# Editing a minibinder against cyclic pyranopterin monophosphate synthase

Target, cyclic pyranopterin monophosphate synthase: MSKLTHVNHQGEANMVDVSSKDSTTRSAKAMAKILMKSATLQKIKDNDFKKGDVLSVARIAGIMAAKQTHHLIPMCHSLNLSKVSVDFEFIENGVQITTFAKLNAQTGVEMEALTAASIAALTIYDMCKAVDRFMQITDVQLLEKQGGKSGQWSNDTQHSRQTSKDHD

Starting binder: MKKDKGMFRALLTVVRGLRKGELTVDDVIDVVEFLMGGYDDKEDLEQLLEMAEEFKESGDDEKIEEIFEFVRERIKEAQ

Predicted complex (target, then binder):
Amino acid sequence: MSKLTHVNHQGEANMVDVSSKDSTTRSAKAMAKILMKSATLQKIKDNDFKKGDVLSVARIAGIMAAKQTHHLIPMCHSLNLSKVSVDFEFIENGVQITTFAKLNAQTGVEMEALTAASIAALTIYDMCKAVDRFMQITDVQLLEKQGGKSGQWSNDTQHSRQTSKDHD
Amino acid sequence: MKKDKGMFRALLTVVRGLRKGELTVDDVIDVVEFLMGGYDDKEDLEQLLEMAEEFKESGDDEKIEEIFEFVRERIKEAQ
Repeated sequence: MSKLTHVNHQGEANMVDVSSKDSTTRSAKAMAKILMKSATLQKIKDNDFKKGDVLSVARIAGIMAAKQTHHLIPMCHSLNLSKVSVDFEFIENGVQITTFAKLNAQTGVEMEALTAASIAALTIYDMCKAVDRFMQITDVQLLEKQGGKSGQWSNDTQHSRQTSKDHD
Repeated sequence: MKKDKGMFRALLTVVRGLRKGELTVDDVIDVVEFLMGGYDDKEDLEQLLEMAEEFKESGDDEKIEEIFEFVRERIKEAQ
């Protein structure tokens, strides 16, 4: 008989035999944007920062953040993520960050993807702040979630709704 | 500073994470492959990728130290 143990059940550590037959593939995709002066963006494109390649360092930071989300978000448990990716796209006024996290587990990974995007954005901020003091991190949001009983769903960007006002 | 110095400093960060157990060798491979898309001279990155694959197959922790020393030497040469 397998026993599922929740953090909020007891204060004691118990030996738990959790059957992996209930695990499913879980994945999530998230984004963030960091907006900046055109000169700053050009310096990133030109790899012209003394501390190193801005996007490579931000990629590393995002990957590490996804794996350490349980240290930052109290209700998240430690997960052995099977895949974490952090990808960048230059947009007119900055950099768009897209993150993906995946594992086989009984819980979703949307917080890991969101944390990765957020920390990658903060890392870009940190590396570029000497030349651009007022960059703005915006549009931190979940794009896509897959797995569990909910199945798959996706979220379009907010710019795709430029004329409508919607609630609920 | 526009040569390989930035690349190898980023790699040093990854390899330190690997030594600490905070990152996996697959994370190292992902970063190396990303960097290969952004640099013309790929020989060092290809060598590092091979070293990472050998560690992945063997599980021999001494390979982690070899990877660290490889990156460290490249940073010294870029100075």

All structures and outcomes here are computed predictions rather than measurements, and real binding may differ.

## F to M at position 34, L to F at position 35

The first candidate changes two hydrophobic residues in the binder's second helix. Their original contacts are unknown, because the starting design has no reliable placement on the target.

The pair is predicted to impair binding. The candidate's placement is also uncertain, so contacts offer no explanation. The starting sequence remains the working design.

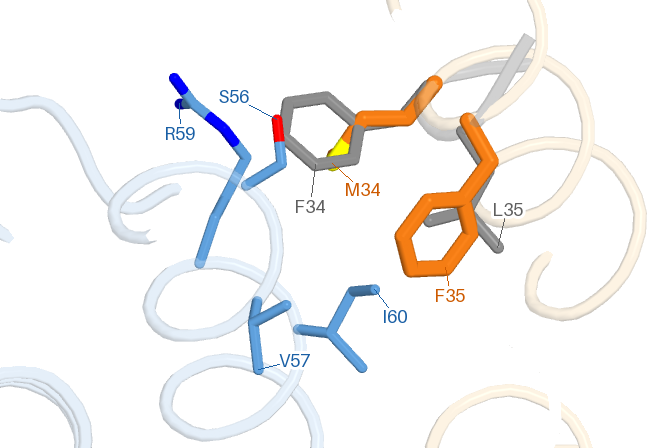
F to M at position 34 and L to F at position 35 near target S56, V57, R59 and I60, with the old binder overlaid on the new pose (old side chains gray, new orange, target residues blue). Throughout, dashed lines are the polar contacts of just the one model drawn; the text counts only contacts that most of the models share.

## D to R at position 27, L to I at position 35

These edits reverse a charge and shift a side-chain branch point in helix 2, again at positions without known contacts.

This candidate is predicted to bind worse and is set aside. It still lacks a dependable pose from which to infer a cause.

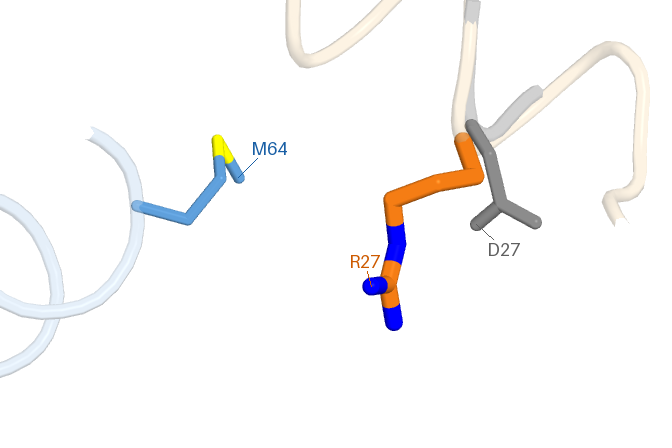
D to R at position 27 near target M64, with the old binder overlaid on the new pose.

## G to R at position 38, Y to F at position 39

Binder G38 ends helix 2, and Y39 begins the following loop; neither has an established partner. One gains a long, positive side chain, while the other loses a hydroxyl.

Together, the edits are predicted to improve binding greatly. The binder now has a defined pose: R38 lies against target D53 and L55 and forms a salt bridge with that aspartate, which binder F39 also touches. The charge pair plausibly anchors this end of the helix, although the two contributions cannot be separated. Both edits enter the working design.

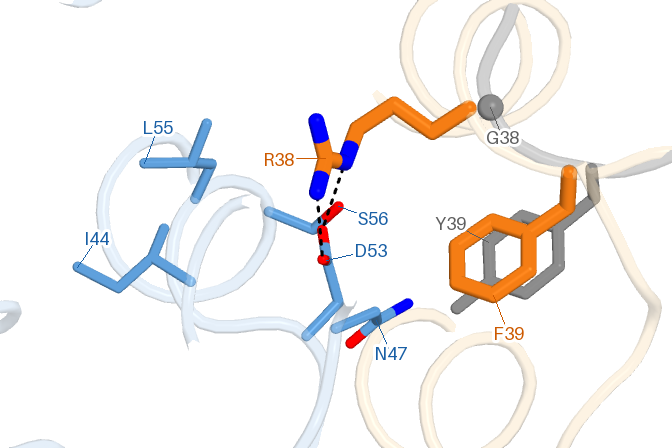
G to R at position 38 and Y to F at position 39, with target I44, N47, D53, L55 and S56.

## A to P at position 10, F to Y at position 34

In helix 1, binder A10 grazes target S56 and I60. In helix 2, F34 nestles against target L55, S56, R59 and F88.

The candidate is predicted to bind worse and is dropped. P10 meets target S56 and V57, while Y34 retains only target S56 and R59. Binder G6 gains a backbone hydrogen bond with target D53, but binder D30 loses its salt bridge to target R59, and binder R38 leaves target L55. Proline may distort the helix, or the tyrosine hydroxyl may suit the nonpolar patch poorly.

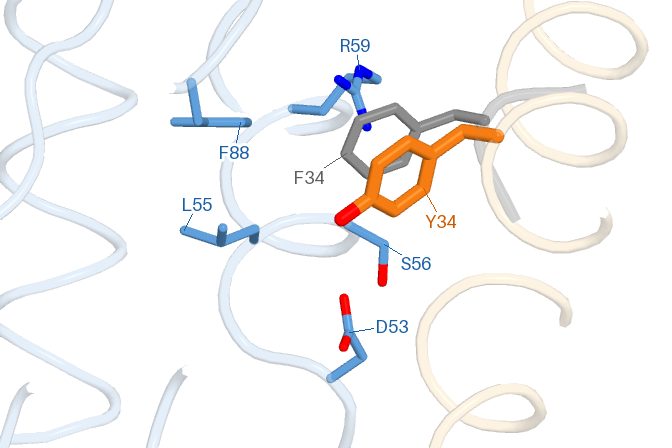
F to Y at position 34, with target D53, L55, S56, R59 and F88.

## D to G at position 27, F to L at position 39

Binder D27 rests against target I63 and forms a salt bridge with target K67. Binder F39 touches target D53.

These edits are predicted to impair binding severely, and neither is kept. The binder can no longer be placed reliably. Glycine removes a charge pair and may loosen helix 2, while leucine lacks the flat ring of phenylalanine; either could contribute.

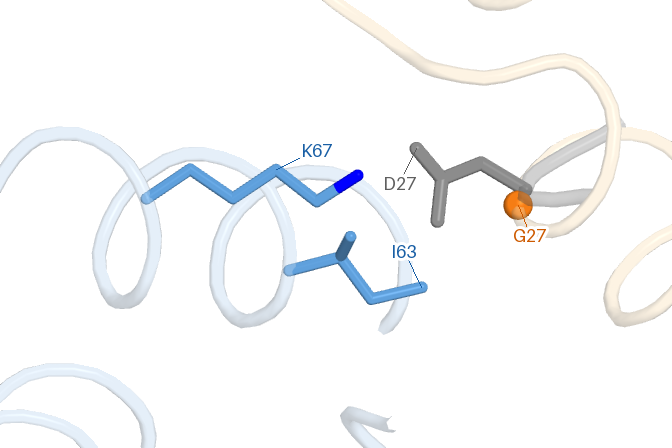
D to G at position 27 near target I63 and K67, with the candidate overlaid on the earlier pose.

## T to N at position 13, R to L at position 38

Binder T13, in helix 1, contacts target I60, while binder R38 engages target D53 and L55.

The resulting binder is predicted to bind far worse, so the working design stands. Again the pose becomes uncertain. Leucine cannot form the salt bridge to target D53, a likely cost, but polar asparagine may also be a poor neighbor for target I60.

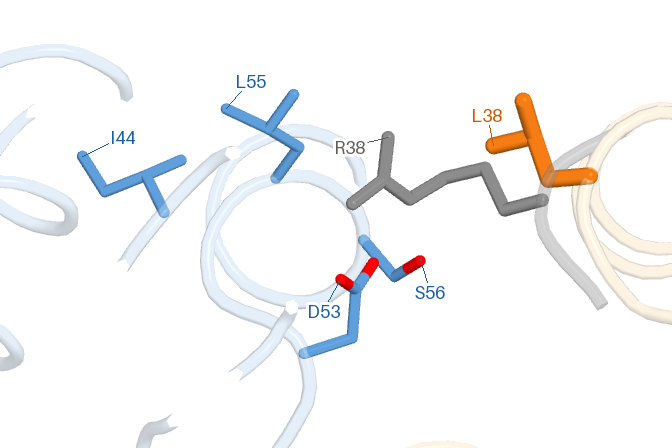
R to L at position 38 near target I44, D53, L55 and S56, with the candidate overlaid on the earlier pose.

## A to S at position 10

This edit adds a hydroxyl to binder A10, which only brushes target S56 and I60.

Serine is predicted to improve binding and is carried forward. S10 hydrogen-bonds to target S56, suggesting that a small polar group suits this closely spaced site. Farther away, binder R38 gains a hydrogen bond to the backbone of target I44, and another from its own backbone to target N47.

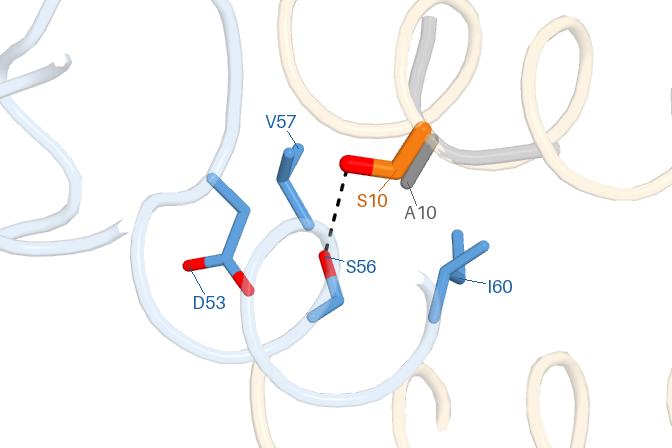
A to S at position 10, with target D53, S56, V57 and I60.

## G to A at position 6, T to L at position 13

Both positions lie in helix 1. Binder G6 makes glancing contact with target G52 and D53, and binder T13 sits against target I60.

With both edits, the design is predicted to bind better. A6 settles against target G52 and L13 against target I60, although binder R38 loses its hydrogen bonds to target N47. Leucine offers more nonpolar surface, and both new residues favor helices more than those they replace, so either edit could be responsible. Both join the working design.

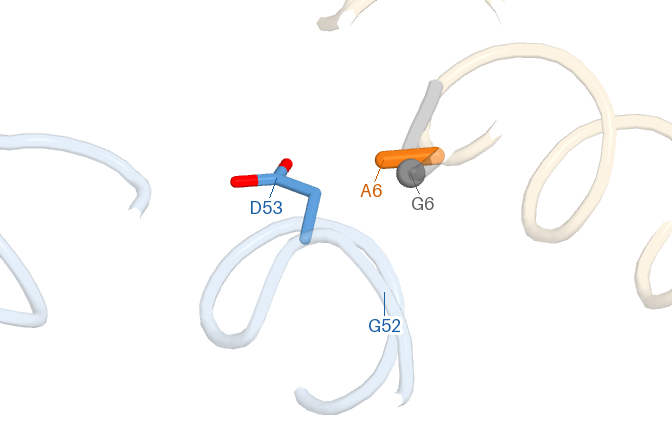
G to A at position 6, with target G52 and D53.

## A to L at position 52

Binder A52 lies in helix 3 and has no persistent contact with the target.

The larger side chain is predicted to impair binding and is not adopted. L52 also stays off the interface, so contacts do not explain the result; its bulk might disturb the binder's own fold.

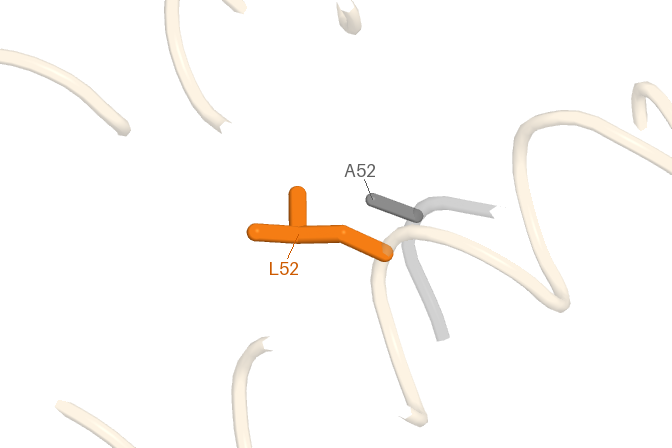
A to L at position 52, with no target residue close enough to draw.

## K to T at position 2, D to A at position 44

These edits remove charges from binder helices 1 and 3, where neither K2 nor D44 consistently reaches the target.

This candidate is predicted to bind worse and is discarded. The replacements make no lasting target contacts either, leaving the cause unclear.

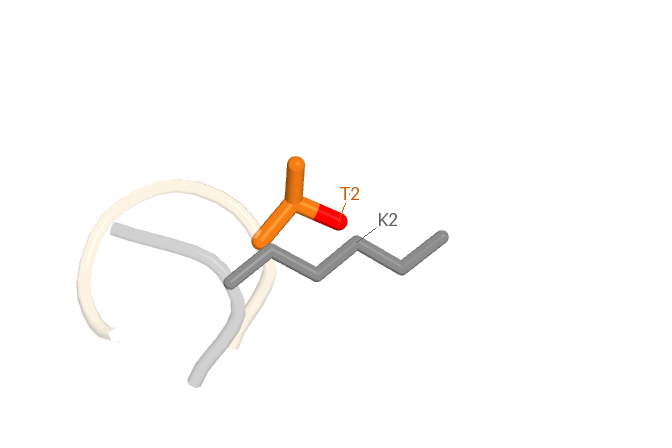
K to T at position 2, with no target residue within drawing range.

## A to Y at position 6

A large aromatic side chain replaces the methyl group that binder A6 presents to target G52.

Predicted binding is essentially unchanged, and the working design keeps alanine. Y6 touches target F49, G52 and D53 and hydrogen-bonds to the backbone of target F49. The cost of immobilizing and desolvating tyrosine may offset these added contacts.

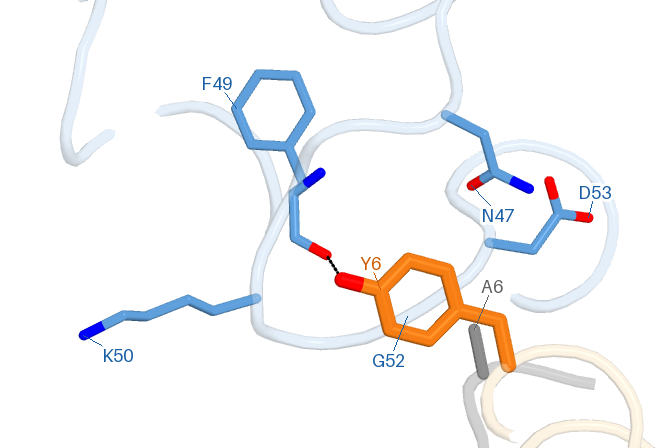
A to Y at position 6, with target N47, F49, K50, G52 and D53.

## R to Q at position 9, L to Q at position 13

Along helix 1, binder R9 hydrogen-bonds to the backbone of target K50, and binder L13 covers target I60.

The two glutamines are predicted to impair binding and are not retained. Q9 merely skims target K50, K51 and G52, and Q13 hardly reaches target I60. Hydrogen bonds appear from binder S10 to the target D53 backbone and from binder R38 to target N47, but apparently cannot make up for the weakened contacts.

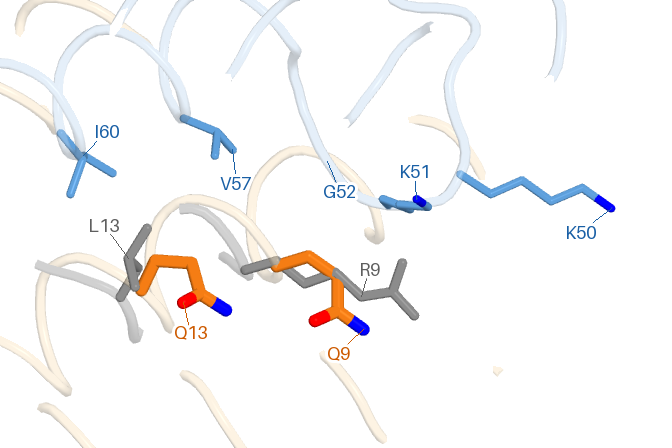
R to Q at position 9 and L to Q at position 13, with target K50, K51, G52, V57 and I60.

## K to T at position 2, E to Y at position 22

Binder K2 has no regular target partner. Binder E22, in the loop between helices 1 and 2, lightly touches target M64 and K67.

The edited binder is predicted to bind worse, leaving the working design unchanged. T2 finds no partner, and Y22 only grazes target K67. Losing a negative charge near that lysine may matter, but these sparse contacts settle little.

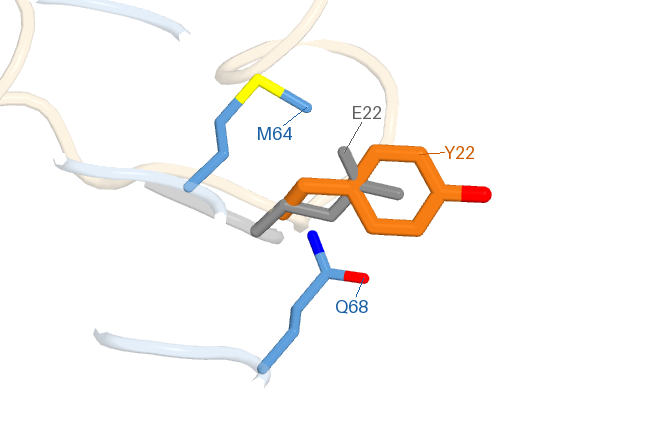
E to Y at position 22, with target M64 and Q68.

## D to R at position 30

Binder D30, in helix 2, forms a salt bridge with target R59.

Reversing its charge is predicted to impair binding sharply, so aspartate stays. R30 instead hydrogen-bonds to the backbone of target V84. Binder S10 and L35 shift from target S56 to D53, binder F34 loses target F88, and the binder R38 backbone regains a hydrogen bond to target N47. Replacing attraction to target R59 with repulsion probably unsettles the wider interface.

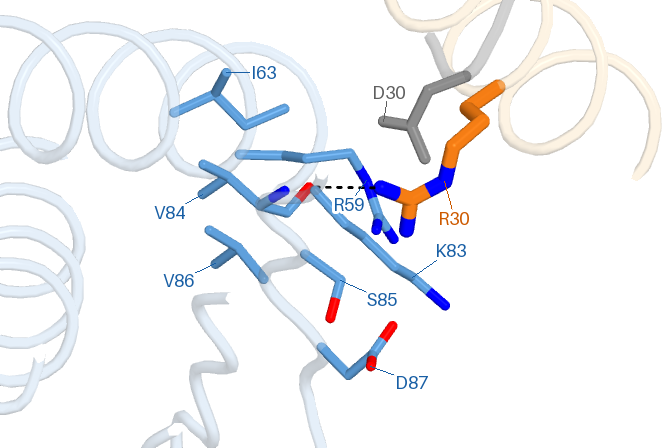
D to R at position 30, with target R59, I63 and K83 through D87.

## G to K at position 17, E to Y at position 22

Binder G17, in helix 1, has no sustained target contact, while binder E22 just reaches target M64 and K67.

This combination is predicted to bind worse and is not kept. K17 and Y22 both lean on target M64. Binder R9 adds contact with target K51, and binder S10 and R38 gain hydrogen bonds to the target D53 backbone and N47, respectively. These gains do not explain the outcome; a more positive binder surface near target K67 is one possible cause.

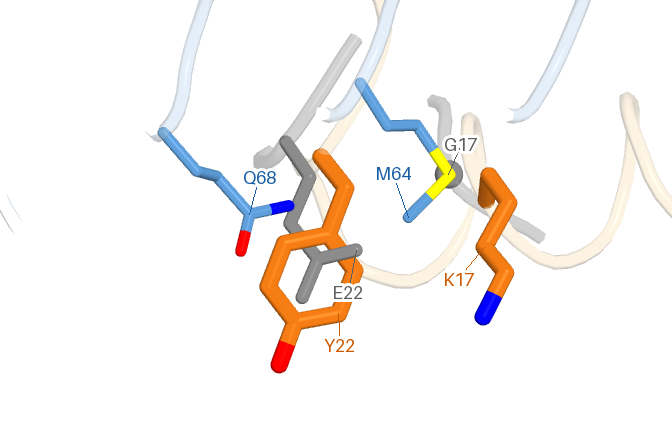
G to K at position 17 and E to Y at position 22, with target M64 and Q68.

## The final design

The best design overall is: MKKDKAMFRSLLLVVRGLRKGELTVDDVIDVVEFLMGRFDDKEDLEQLLEMAEEFKESGDDEKIEEIFEFVRERIKEAQ

It carries G to A at position 6, A to S at position 10, T to L at position 13, G to R at position 38 and Y to F at position 39. It is predicted to bind far better than the start, with a confidently modelled interface.

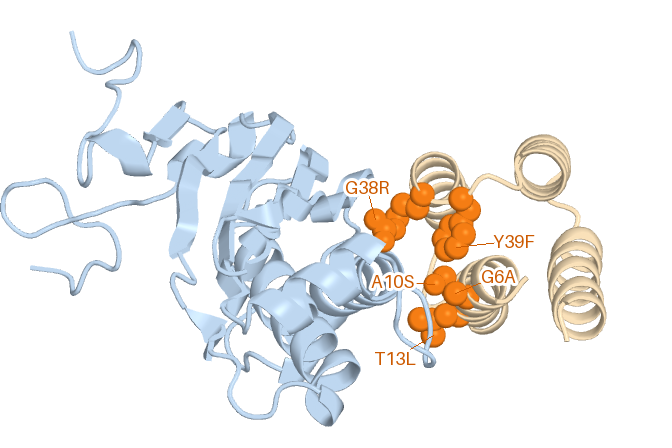
The whole final complex, with the target pale blue, the binder pale orange and side chains that differ from the start as orange spheres.

## What this target wants from a binder

The predictions favor complementary charges along binder helix 2: D27 for target K67, D30 for target R59, and R38 for target D53. Only position 30 is tested alone, making it the clearest case.

They also favor nonpolar packing. Binder L13, V14 and V31 gather around target I60, and binder F34 lies against target L55, S56, R59 and F88. Binder L23 meets target M64 and K67, L35 meets target S56, and F39 meets target N47 and D53. Helix 1 adds hydrogen bonds from the long R9 to the target K50 backbone and from the small S10 to target S56. At binder position 6, alanine suffices.

The predictions disfavor reversing the charge at position 30. Less certainly, because the edits come in pairs, they disfavor removing the other salt bridges, proline at position 10, polar amides at position 13, and tyrosine at position 22 or 34. Edits away from the interface can carry a cost, and extra contacts alone do not ensure better predicted binding.